Mutating a nanobody against a bacterial DUF302 domain-containing protein

The nanobody covers a loop and the helix that follows it on a bacterial DUF302 domain-containing protein, along with the edge of another helix. This surface mixes acidic side chains with exposed nonpolar ones.

Target sequence: MPDLIIKDSQLSVEEVIEKLKEAVPNNKFGILHSYDIKQTLAGKGQVLAEECHVFEICNPVVAKNILEKDMNLASVLPCRISVYTMDGATKVGMASPTKHIAQLTDLDLSLIIDPVEQALINIVDQSIA

Starting nanobody: QVKLEESGGGLVQAGGSLRLSCAASGRTFILKAMGWFRQTPGKERELVAAIRVRGPKIHYADSVKGRFTISRDNAKSTVYLQMNSLKPEDTAVYYCAALNYVTRELYWGPGTQVTVSS

Backbone model:
């Protein structure tokens, strides 16, 4: 199974971001930070032609439960969703928590992690609807 | 399409033992894992123990390792939680949960109270 989940949209980046900001709280997550990578690079003298936005999102209860099981997993949290342009389309992408966590621990956290992955997929799907 | 029902809860003195059972019925072939969460008033549910339907993977919360044992009877679609050396801090409502392999969502039982007196 691929480590990345990427979906295309005919909507503009702005439209997808507005829908994402609505979908995140509807799925019990919050946005901790957001980054406009193109703007940040331009401020540092580096030109990026494509749009690139990154959102750090978190369900605090789930995050606490994960970190209590293995604090080393802090290195792969919070979850991230990107909204960017490529080949004339808007794309929304995320890394698969179920794939990444399986590589990092012998613990079976599937009862916690699999529902998180589905909630993230739902957020992505709602942002491009 | 999957129903969970816990049993075996109750009142027990510290140092004692209880055995919880969770029977799954319905379309149980879609289950990936089953386990036990517990919840005290004012707090969120926390994972206590988990077991894969297939394969050997088991997980225990640090607070129960060495005292609790999870097991599964595949023929009956039932998981058990043997709780030994119980402490007052183990007092909680214990919920069975089962993970749908296809949807990645959890089915929940109604919960069973475990009360450990000092």

Numbering is sequential along each chain, with no antibody scheme. All the structures and binding outcomes here are computed predictions, and none has been measured. Each mutant is built from and compared with the incumbent, the best design so far.

What does R104->Q do in the binder's CDR3, where arginine lies against target D114, forms a salt bridge with E117 and hydrogen-bonds to Q118? The mutation is expected to hurt, and the mutant cannot be placed reliably. Glutamine can still hydrogen-bond, but it is shorter and neutral, probably a poorer match for this acidic helix.

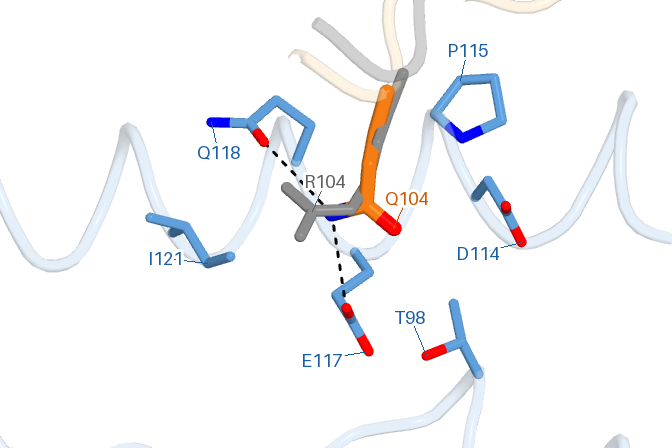
R104->Q near target D114, E117 and Q118, with the old side chain gray, the new one orange and the target's residues blue. Throughout, dashed lines are the polar contacts of just the one model drawn; the discussion ignores those that don't recur across predictions.

How does G35->S/R52->S fare, given that binder G35 in CDR1 grazes target L111 and binder R52 in CDR2 forms a salt bridge with target D108? The pair is predicted to destabilize the complex, and the binding pose is uncertain. Losing the charge pair or crowding L111 could be responsible, but the two cannot be separated.

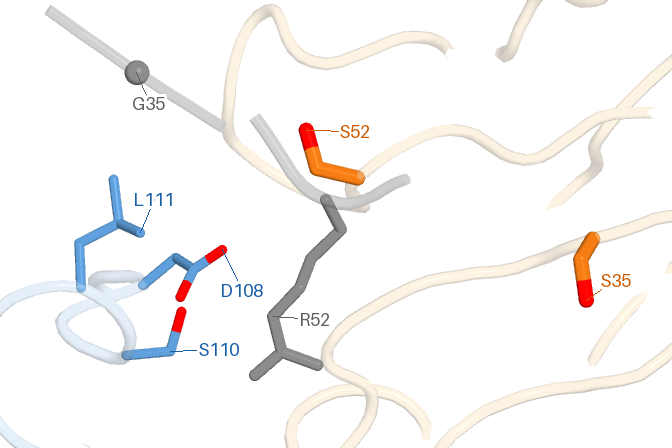
G35->S/R52->S near target D108, S110 and L111.

What follows from H59->Y, which replaces a CDR2 histidine resting against target K69 and L107? This is predicted to stabilize the complex, and the mutant becomes the incumbent. Tyrosine keeps those neighbors and also reaches D108 and L109, so its longer aromatic side chain probably covers the target loop more fully.

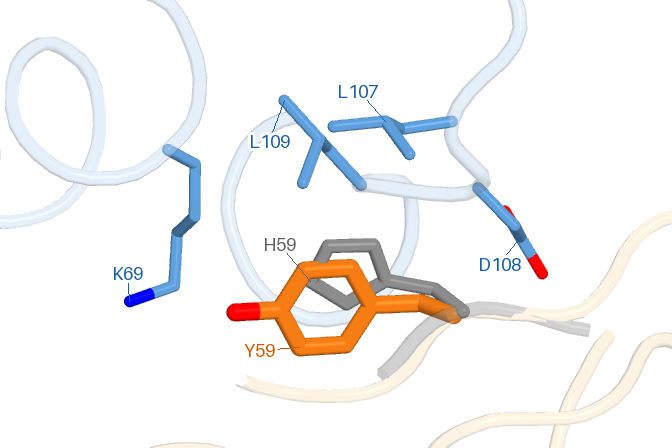
H59->Y with target K69, L107, D108 and L109.

What about R104->G, at the binder arginine that meets target D114, E117 and Q118? It is expected to hurt badly, and no dependable pose emerges. Glycine gives up the whole side chain and may loosen CDR3. Taken with the glutamine result, this suggests that reach and positive charge are both useful here.

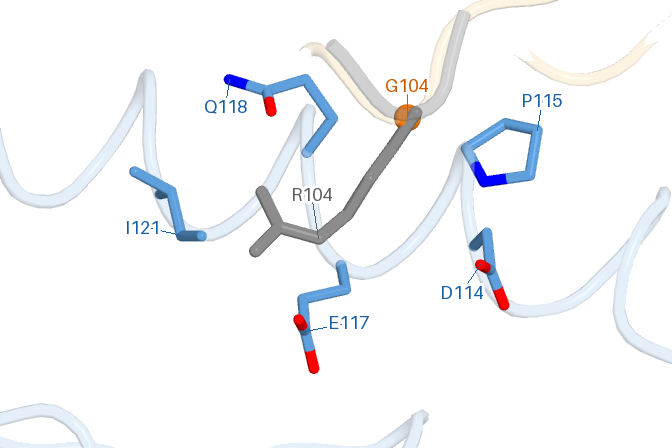
R104->G beside target D114, P115, E117 and Q118.

How does the complex respond to L99->D, where the binder's CDR3 leucine sits against target S110, D114 and P115? The mutation is predicted to destabilize it severely, leaving the pose unresolved. Aspartate would bring a negative charge next to D114 and remove nonpolar cover from P115, both plausible penalties.

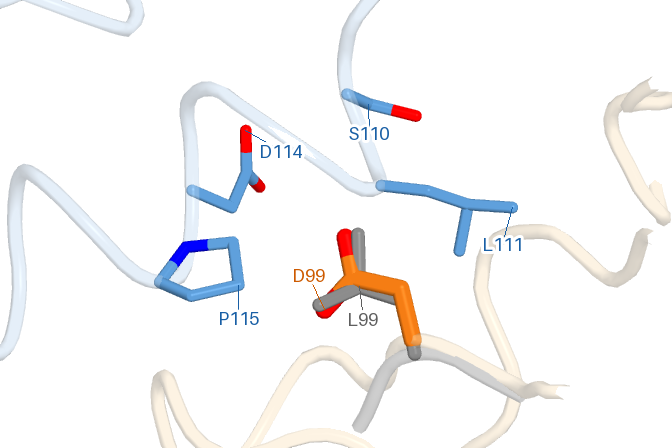
L99->D, laid onto the earlier design's pose, near target S110, D114 and P115.

What happens with Y59->W, at the binder tyrosine spanning target K69, L107, D108 and L109? It is expected to hurt, and the model settles on no trustworthy arrangement. Tryptophan is bulkier and lacks the hydroxyl, so it may suit the shape of this spot less well.

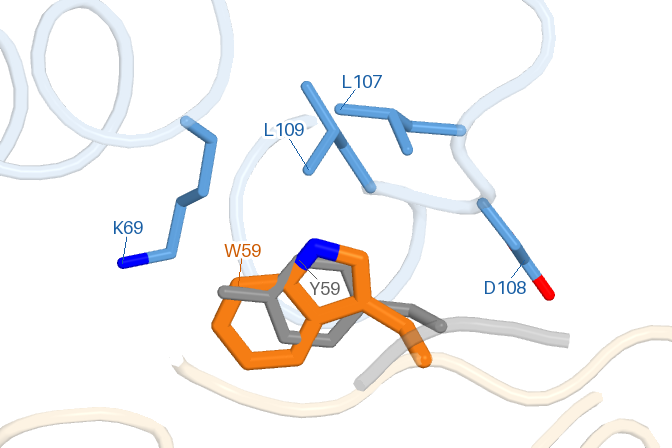
Y59->W with target K69, L107, D108 and L109.

What is the effect of G35->A/L106->I, when binder G35 only brushes target L111 and binder L106 in CDR3 contacts L111 and P115? The pair is predicted to destabilize the complex greatly, and its placement is unclear. An added methyl and a shifted branch might each disturb a close fit around L111, though neither is tested alone.

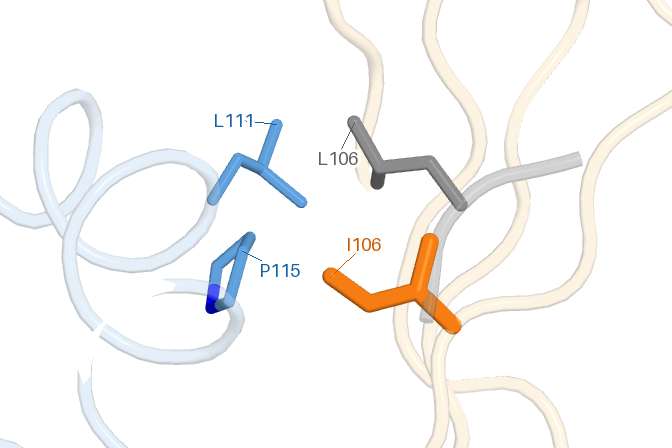
L106->I beside target L111 and P115.

Where does R52->I/L99->H lead, replacing the binder's salt bridge partner for target D108 and its leucine against S110, D114 and P115? It is expected to hurt a great deal, with no reliable pose to inspect. Isoleucine cannot pair with an acid, and histidine puts a polar ring where leucine was. Either change could account for the result.

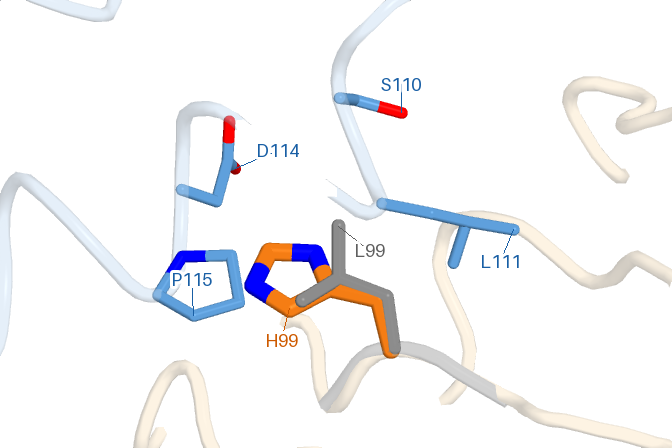
L99->H, laid onto the earlier design's pose, near target S110, D114 and P115.

What does A33->S do in the binder's CDR1, where alanine touches target L111? It is expected to help, and the mutant takes over as incumbent, carrying Y59 with it. Serine stays against L111 and hydrogen-bonds to target D108 and S110. Binder K32, F37 and A50 also gain contacts with S110, I112 and D108, respectively. The hydroxyl seems to satisfy the loop's polar groups while adding little bulk.

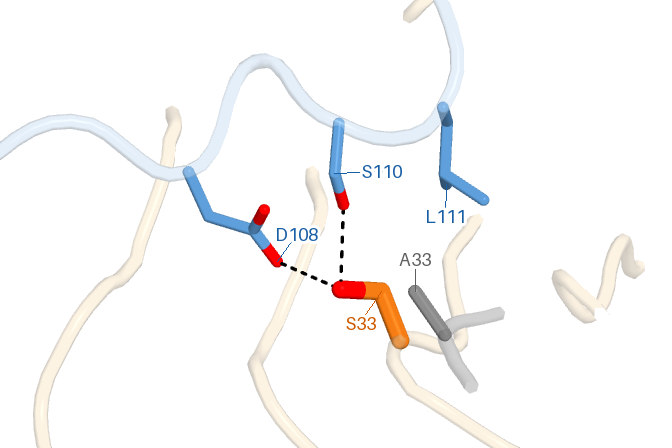
A33->S with target D108, S110 and L111.

With S33 in place, how does Y59->W fare at the binder tyrosine covering target K69, L107, D108 and L109? It is predicted to destabilize the complex. Tryptophan touches the same residues, but binder A50 loses contact with D108. The larger ring may disturb the local fit without reaching anything new.

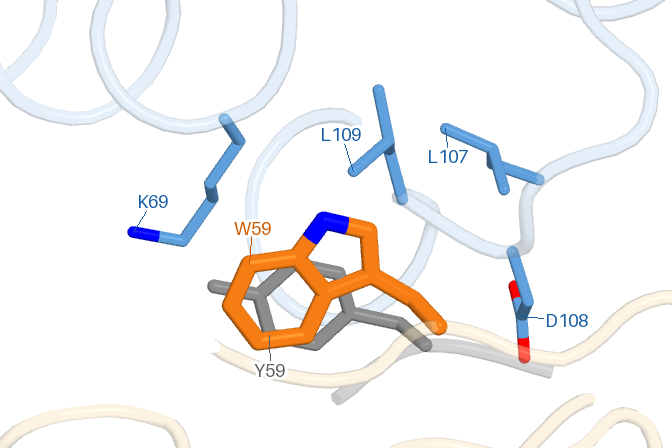
Y59->W among target K69, L107, D108 and L109.

What comes of S33->L, given that the binder serine hydrogen-bonds to target D108 and S110 and touches L111? The mutation is expected to hurt severely, and the mutant has no well-defined pose. Leucine's side chain cannot make those bonds and is probably too large for the space.

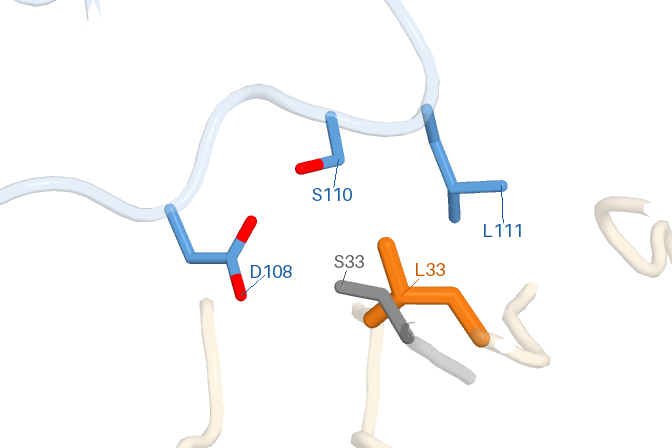
S33->L near target D108, S110 and L111.

And what of S33->G, at the same binder serine beside target D108, S110 and L111? This is predicted to destabilize the complex. Glycine only skims L111, the hydrogen bonds vanish, and binder K32, F37 and A50 lose the contacts that arrived with serine. Binder L99 picks up L111, apparently too little compensation. Small size alone does not seem sufficient.

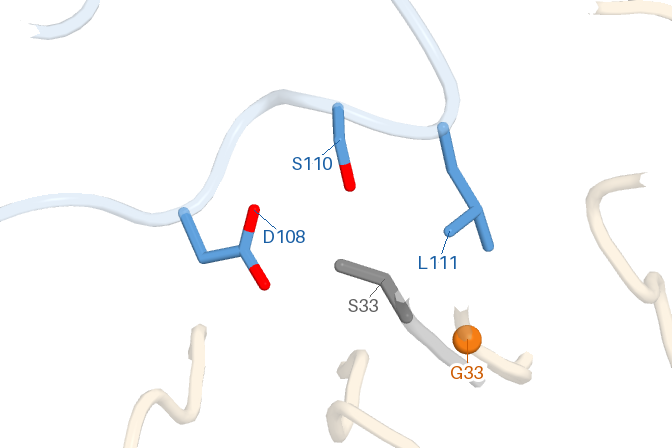
S33->G near target D108, S110 and L111.

How does S33->H compare, again replacing the binder's link to target D108, S110 and L111? It is predicted to destabilize the complex sharply, and no clear pose is found. Histidine can hydrogen-bond, but its ring probably does not fit. The variants at this position point to a need for both small size and polarity.

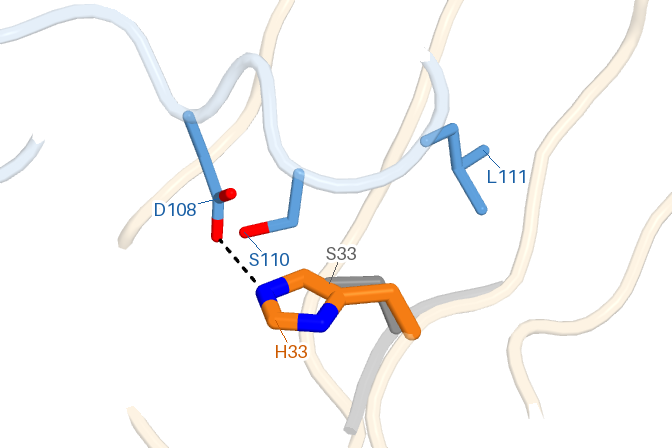
S33->H near target D108, S110 and L111.

What does K57->N/Y101->R bring? Binder K57 in CDR2 hydrogen-bonds to the backbone of target A102 and T105 and lies along D106, L107 and D108, while binder Y101 in CDR3 has no lasting target contact. The pair is expected to help and joins S33 and Y59 in the new incumbent. N57 hydrogen-bonds to the D106 backbone and still touches D108. R101 makes no stable contact, and binder R52 no longer nestles against D108, though their salt bridge survives. Asparagine may suit the loop backbone, or the added arginine may favor an acidic target from a distance, but neither mutation can be credited alone.

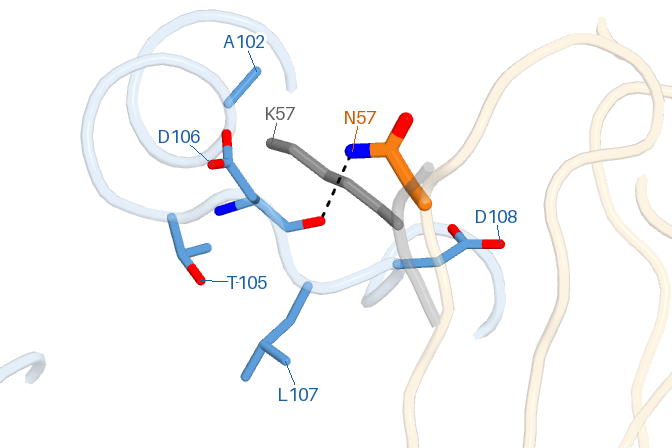
K57->N with target A102, T105, D106, L107 and D108.

What is the result of I30->V, at a binder CDR1 residue with no persistent target contact? It is expected to make little difference, and the incumbent stays. Valine does not engage the target either, so trimming a carbon here probably leaves the interface alone.

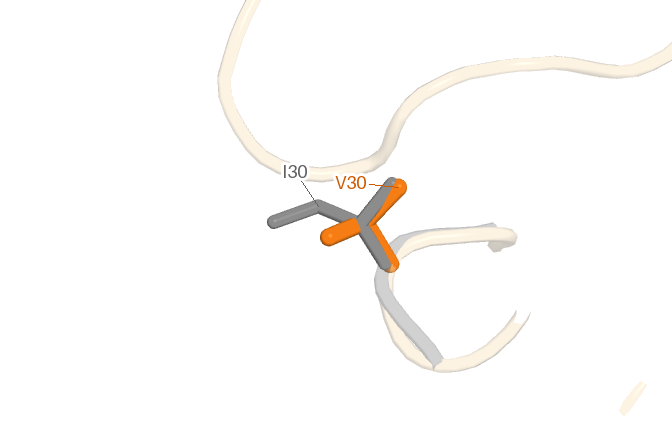
I30->V, with no target residue close enough to be drawn.

With N57 and R101 present, what does Y59->W do at the binder's contact with target K69, L107, D108 and L109? It is expected to hurt. Tryptophan keeps those neighbors, and binder I51 gains a backbone hydrogen bond to D108, so the contacts do not explain the loss. Tyrosine is preferred in every background tested.

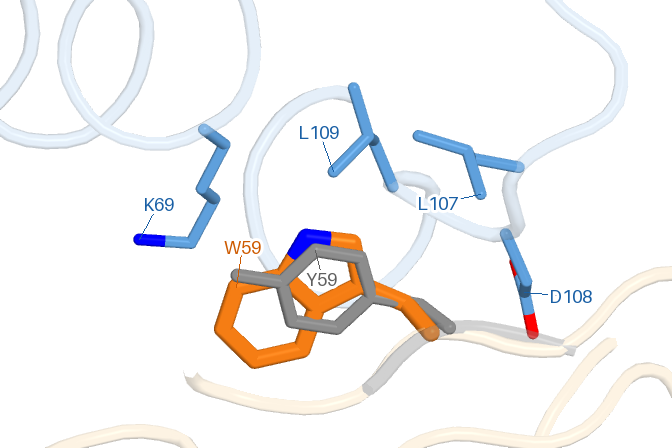
Y59->W beside target K69, L107, D108 and L109.

The best design overall carries A33->S/K57->N/H59->Y/Y101->R. It is predicted to bind far better than the starting nanobody, although its modelled interface is only moderately certain.

Final nanobody: QVKLEESGGGLVQAGGSLRLSCAASGRTFILKSMGWFRQTPGKERELVAAIRVRGPNIYYADSVKGRFTISRDNAKSTVYLQMNSLKPEDTAVYYCAALNRVTRELYWGPGTQVTVSS

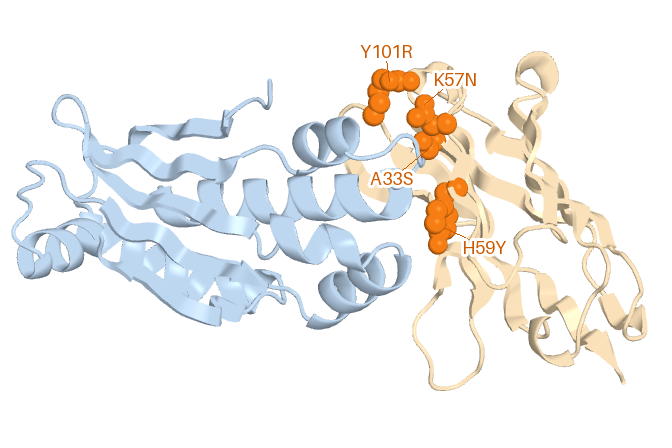
The whole final complex, with the target pale blue, the binder pale orange and the side chains that differ from the start as orange spheres.

The predictions favor a binder that closely complements the target loop around D108 and the adjoining helix. Target D108 and S110 are best served by a small hydrogen-bonding residue at binder position 33, where serine beats alanine and glycine. Binder R52 supplies a salt bridge to D108, and the I58 backbone adds a hydrogen bond. Tyrosine is the favored ring at binder position 59, spanning target K69 and L107 through L109. Binder N57 meets the loop backbone, though its benefit is known only together with R101.

Target L111, I112 and P115 call for nonpolar cover, provided by binder F37, L47, A50, L99 and L106. The acidic helix face favors positive side chains: binder K32 pairs with D114, and R104 lies along D114, E117 and Q118, although its starting salt bridge is absent from the final model.

The predictions argue against bulk at binder position 33, aspartate at 99, tryptophan at 59, and shorter, neutral residues at 104. Binder G35, R52 and L106 are prudent to keep, with the caution that they were changed only in paired mutations.